# Designing a minibinder against HypA

The target was the hydrogenase maturation factor HypA from Eubacteriales.

Target sequence: MHELGLVCQVVKTVDEVMAENNLTELDEIVLQVGEMSDVVPKFLEEAWQATAPTTEYPDAKMTVEVMPALAKCLDCGYEGHVKTFVPDCPICSSGNLKIVSGKQFDIKEIVAK

Starting binder: QLARLLDRYLLILRLKDKDGRTRLRLFNPDRNRDPPEEIEEVAEEIKRTNPELYDEFAELAREAVAEIERRRAAQ

Predicted structure:
């Protein structure tokens, strides 16, 4: 599944960070996931539950922070929330937007010892 | 400890709390936000709240900013 592949990539990165910092016990991974992404947080959490037992960190938690869809209208200067699918400026209906948030899939923080 | 580079991520914060846990903040330089501004905000918080850690963090922050600038220049 799409989310399962993403979780596997997260674990690979976490393994590298843990090794580089001489850490052995992972407590938590904090992810930032944009609401404009095609990632569903519930499915991502289920993928983590299925994957965690196969890792060196079976008791680690994965926390998902959902990042809002934010844009700047290059035509009228609106800055704020936009629709997550085919966004237009809510003020002037322009499609000329710079997306500032909502497309992330990133590791924000790792807590370990 | 110096900032460490990953394929997509820079290590911008490494703190050990009182419970012995290490908190690592990672930064993706391809994010929509301005990465140097976020790093500066963390630096100001540390300077205010944990000044004894500021020198170590400032070194990590400078390295992270330099790497971001290098990647932007290489486009």
């Amino acid at each position: 599944m799409h989310e399962l592949g993403l979780v596997c990539q997260v674990v690979k990165t976490v393994d590298e960070v843990m090794a580089e910092n001489n850490l052995t016990e992972l407590d938590e991974i904090v992810l930032q996931v944009g609401e404009m992404s095609d990632v569903v947080p519930k499915f991502l959490e289920e993928a983590w539950q299925a994957t965690a037992p196969t890792t060196e960190y079976p008791d680690a938690k994965m926390t998902v922070e959902v990042m809002p869809a934010l844009a700047k209208c290059l035509d009228c200067g609106y800055e704020g929330h936009v629709k997550t699918f085919v966004p237009d400026c809510p003020i002037c209906s322009s499609g000329n937007l710079k997306i500032v948030s909502g497309k992330q899939f990133d590791i924000k923080e790792i807590v370990a010892k | 400890q110096l900032a460490r580079l990953l394929d997509r991520y820079l290590l911008i914060l490494r703190l050990k709390d009182k419970d012995g846990r290490t908190r690592l903040r990672l930064f993706n330089p391809d994010r929509n936000r301005d990465p140097p501004e976020e790093i500066e905000e963390v630096a100001e918080e540390i300077k205010r709240t944990n000044p004894e850690l500021y020198d170590e963090f400032a070194e990590l922050a400078r390295e992270a900013v330099a790497e971001i600038e290098r990647r932007r220049a290489a486009q």

Every structure and binding outcome here was computed, and none was measured.

## Round 1

L24H and N28G together were predicted to impair binding and were dropped. Binder L24 had rested against target N21 and L23, with backbone hydrogen bonding to I110, while binder N28 had hydrogen-bonded to target D106. The variant had no reliable placement on the target, so neither substitution could be singled out.

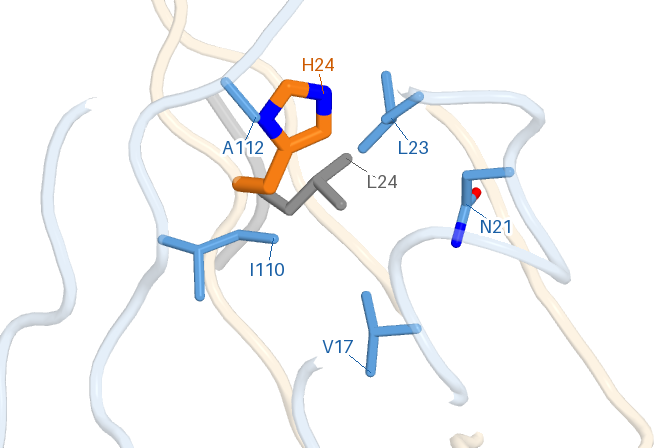
L24H near target V17, N21, L23, I110 and A112, with the old side chain gray, the new one orange and target residues blue. The close-ups each come from a single predicted structure, whose polar contacts are dashed; only those that persist from model to model count as bonds in the text.

## Round 2

With R23L and R31K, the modelled interaction got weaker, and both were discarded. Binder R23 had lain against target E109 and V111, forming a salt bridge with the glutamate, and binder R31 had hydrogen-bonded to target Q32. Leucine cannot pair with a carboxylate, which may have mattered, but the new binding geometry was too uncertain to tell.

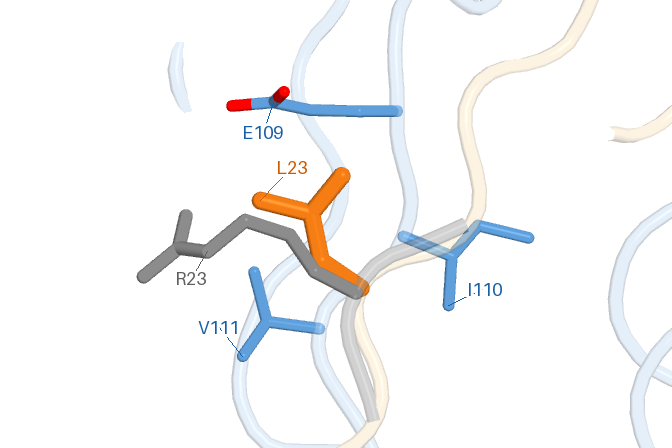
R23L beside target E109, I110 and V111.

## Round 3

L11W with L24Q came out behind in the prediction, leaving the starting design in place. Binder L11 had made no lasting target contact, and the variant again lacked a dependable pose. Both replacements of binder L24 had put a polar group near target L23, suggesting a preference for hydrophobic chemistry, though neither was tested alone.

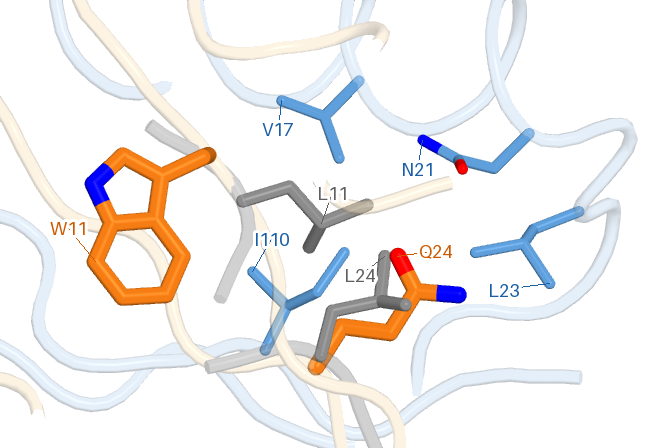
L24Q and L11W, with target V17, N21, L23 and I110.

## Round 4

R25F and E41R made the modelled interaction much stronger, giving the best design so far. Binder R25 had sat close to target K108, positive against positive, whereas F25 lay against target E109. Binder position 41 made no lasting contact before or after, but binder E45 gained a salt bridge to target K108, while also approaching the like-charged E65. Relief of repulsion at K108 was a plausible explanation, although the two substitutions were not separated.

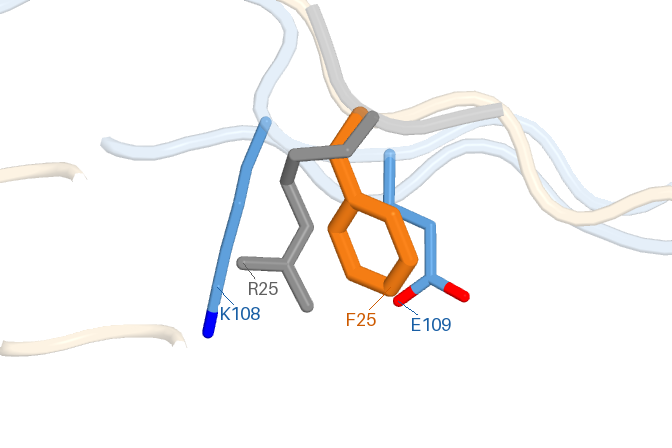
R25F beside target K108 and E109.

## Round 5

F25T and L26W were predicted to impair binding severely and were rejected. Binder T25 hydrogen-bonded to target E109 in place of the ring's packing. Binder L26 had touched target I107 and I110, and W26 also reached V17, K108 and E109. However, the binder shifted, losing its E45 salt bridge and the contact of its L24 with target N21. The bulky tryptophan may have displaced it.

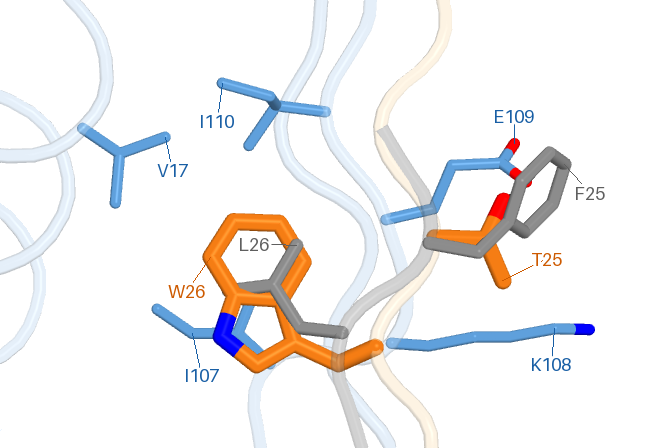
L26W and F25T, with target V17, I107, K108, E109 and I110.

## Round 6

The pair R8L and R21V weakened the modelled interaction and was not kept. Binder R8 had grazed target F105, while L8 made no lasting contact. Binder R21 had formed a salt bridge with target D27 and leaned on V111, but V21 only brushed V111, A112 and K113. Valine was probably too short to cover this patch.

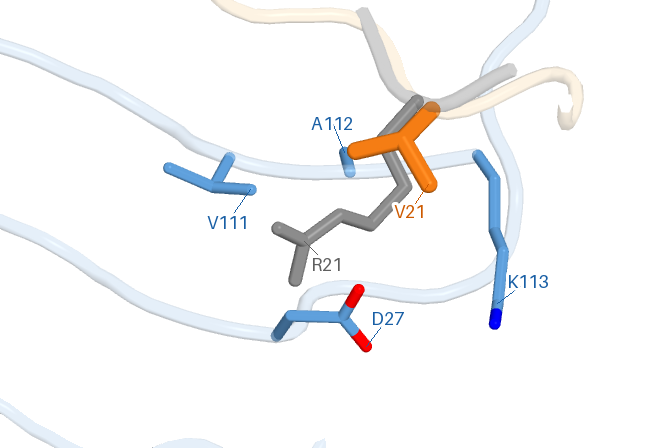
R21V near target D27, V111, A112 and K113.

## Round 7

L2S with N28P came out ahead in the prediction and became the best design so far. Binder position 2 had no persistent contact in either form. Binder N28 had by then lost its hold on the target, whereas P28 rested against target D106, although binder R31 lost a salt bridge to that residue. Proline may have helped by stiffening the end of the strand, but its share was not isolated.

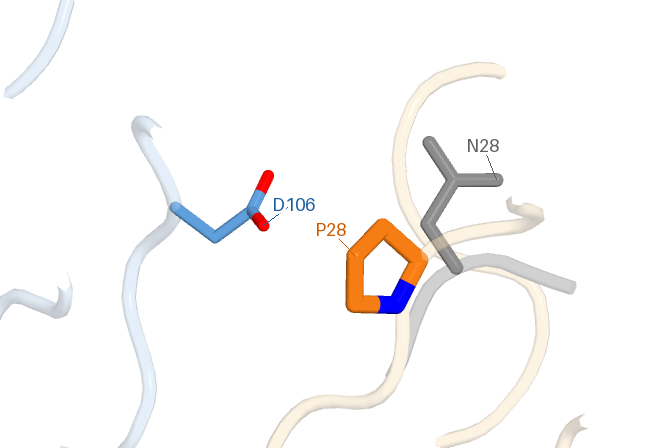
N28P beside target D106.

## Round 8

T22I alone was predicted to impair binding and was set aside. In the binder, both threonine and isoleucine lay against target L23 and kept the backbone hydrogen bonding with A112. Binder R31 even regained its salt bridge to target D106, so the contacts did not explain the decline.

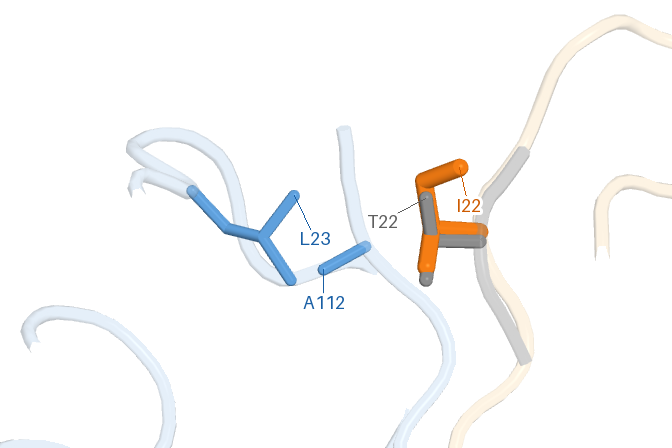
T22I beside target L23 and A112.

## Round 9

Combining T22I with D55P left the modelled interaction about the same, and the best design so far stood. Binder I22 kept the threonine's contacts, and binder position 55, in a helix, had no lasting target contact either way. D55P appeared to offset the cost of T22I, for no reason evident at the interface.

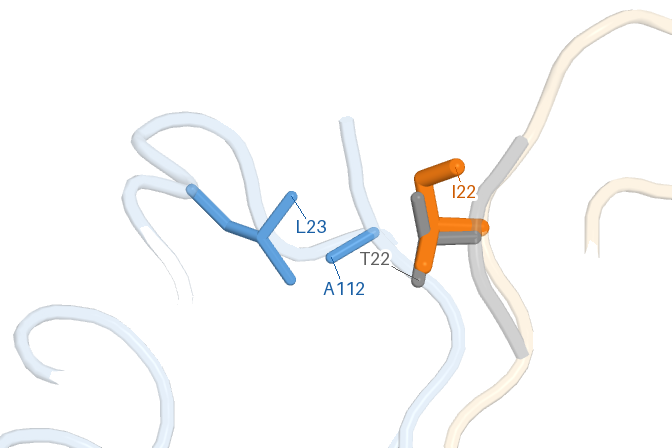
T22I with target L23 and A112.

## Round 10

T22I with L26A came out behind in the prediction and was not adopted. Binder A26 preserved the backbone hydrogen bonding to target K108 but lost leucine's packing against I107 and I110, while binder N32 picked up target V100. Reduced hydrophobic contact may have contributed, though T22I had also fared worse alone.

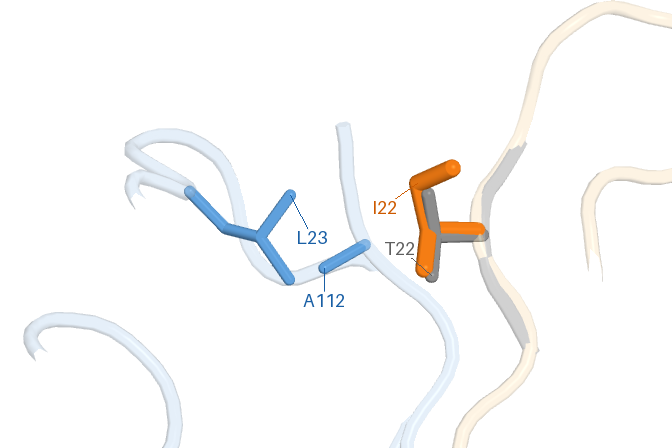
T22I near target L23 and A112.

## Round 11

T22I, L26A and P29L together were predicted to improve binding, and all three were carried forward. Binder I22 kept the contacts with target L23 and A112, and binder A26 touched target I107 but not I110. Binder Y9 lost its contacts with target T13 and I107.

Only P29L distinguished this variant from round 10, so it made the difference in this background. Neither residue at that binder loop position made lasting target contact, so the effect was probably indirect, perhaps through a freer backbone.

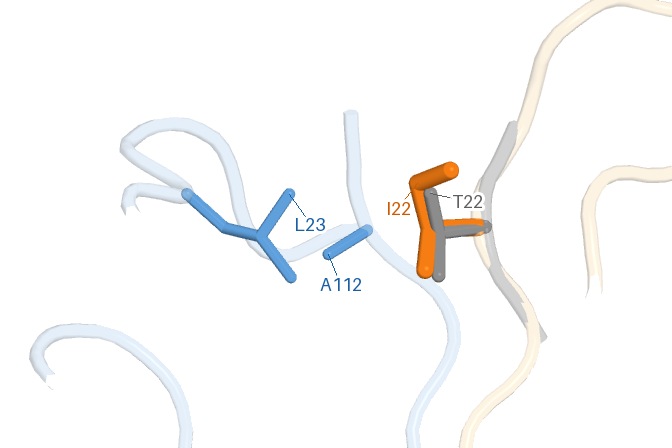
T22I alongside target L23 and A112.

## Round 12

The modelled interaction got much weaker with L5F, A26K and P28E, and none was retained. Binder F5 lost leucine's contact with target T13. Binder K26 kept the backbone pairing with target K108 but lost alanine's contact with I107. Where binder P28 had grazed target D106, E28 brought a like charge close. The pose moved, and binder L24 lost its packing on target I110. Repulsion and a charge in a hydrophobic site could both have contributed.

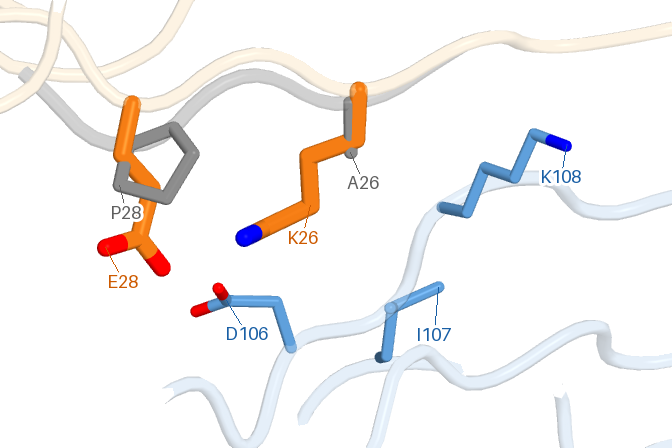
A26K and P28E, with target D106, I107 and K108.

## Round 13

R21Y strengthened the modelled interaction and gave a new best design so far. Binder R21 had by then been touching only target V111, while Y21 spread across D27, V111 and K113. Binder L5 also gained contact with target F105. The broad ring seemed to cover a surface that valine had hardly reached in round 6.

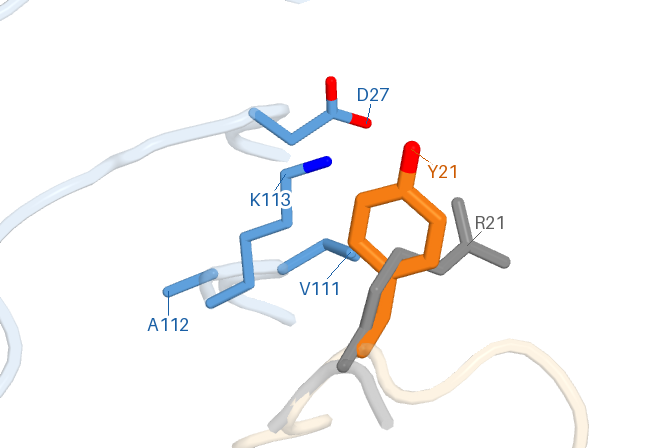
R21Y near target D27, V111, A112 and K113.

## Round 14

R14E with I22Y came out far behind in the prediction and was abandoned. Binder R14 had hydrogen-bonded to the backbone of target N21, but E14 merely skimmed N21 and L23. Binder Y22 kept isoleucine's contacts, and binder Y21 gained one with target A112. However, binder L6 lost target Q9, and binder R8 lost its hydrogen bond to the target's F105 backbone. Glutamate cannot donate a hydrogen bond to a backbone carbonyl, a likely but unisolated cause.

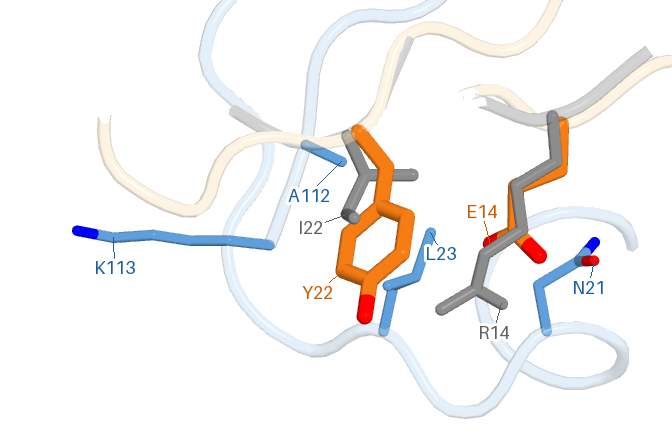
I22Y and R14E, with target N21, L23, A112 and K113.

## Round 15

Y9E and R23H were predicted to improve binding, and both were kept. Binder position 9 made no lasting contact before or after. Binder H23 exchanged arginine's salt bridge with target E109 for a hydrogen bond and still lay against V111. A polar partner therefore seemed sufficient for E109, though the contacts did not clearly account for the gain.

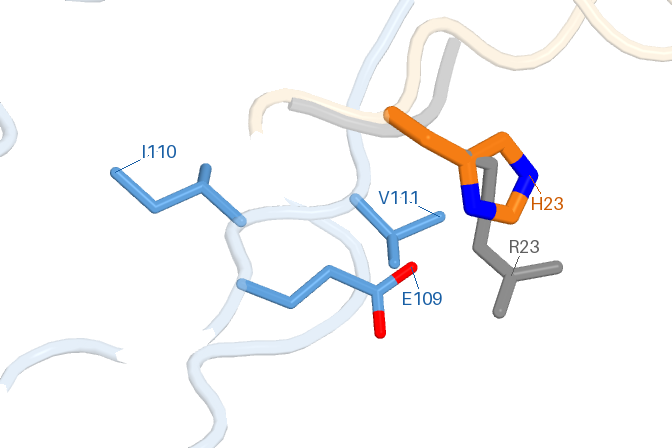
R23H beside target E109, I110 and V111.

## Round 16

Q1F and E45D made the modelled interaction weaker and were discarded. Binder F1 lost glutamine's hydrogen bond to target N21. Binder D45 kept the salt bridge with target K108 and no longer sat near the like-charged E65. Since that change looked harmless, the lost hydrogen bond was the likelier cause.

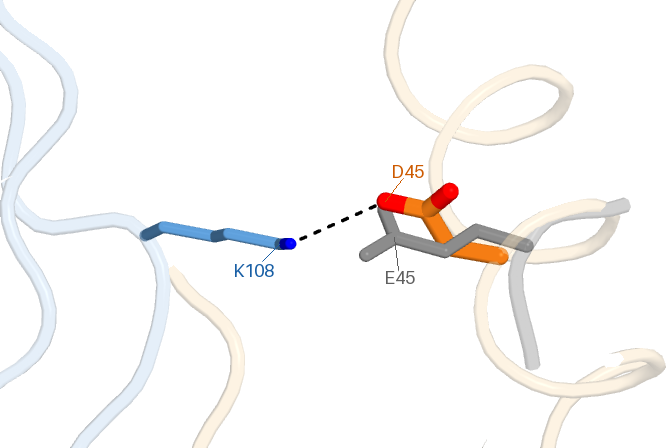
E45D beside target K108.

## The final design

The best design overall came from round 15 and carried L2S, Y9E, R21Y, T22I, R23H, R25F, L26A, N28P, P29L and E41R. It came out far ahead of the start in the prediction, with a confidently modelled interface.

Final binder: QSARLLDRELLILRLKDKDGYIHLFAFPLDRNRDPPEEIERVAEEIKRTNPELYDEFAELAREAVAEIERRRAAQ

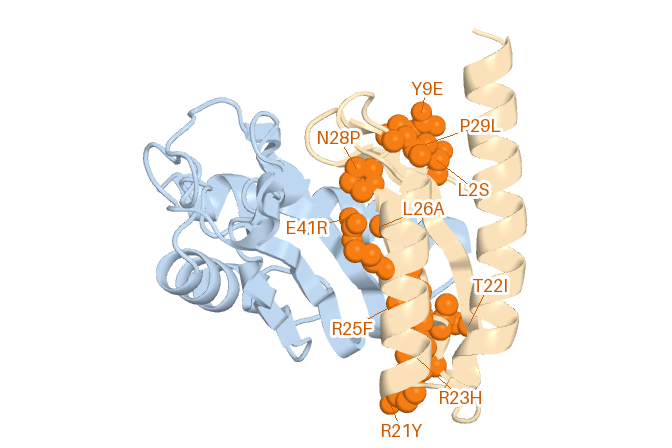
The final complex, with the target pale blue, the binder pale orange and side chains that differ from the start as orange spheres.

## What the predictions favored

The core of the interface was a strand pairing, with binder positions 22, 24 and 26 hydrogen-bonding through their backbones to target A112, I110 and K108. Their side chains faced hydrophobic target residues, including V17, L23, I107 and I110. The predictions favored leucine at binder position 24, and either leucine or alanine at 26 depending on the nearby loop, with threonine or isoleucine accommodated at 22.

On the strand's other face, the preferred binder had tyrosine at 21 over target V111, a hydrogen-bonding side chain at 23 for target E109, and phenylalanine at 25. Around this core, binder Q1 and R14 hydrogen-bonded to target N21, and binder L5 and L6 rested on the target helix near Q9. Binder R8 and R33 paired with target D106, and binder E45 with target K108.

Most of the evidence came from combined substitutions, but it argued against polar residues at binder position 24, tryptophan or lysine at 26, a short side chain at 21, losing the hydrogen-bond donors at 1 and 14, and like charges beside target D106 or K108.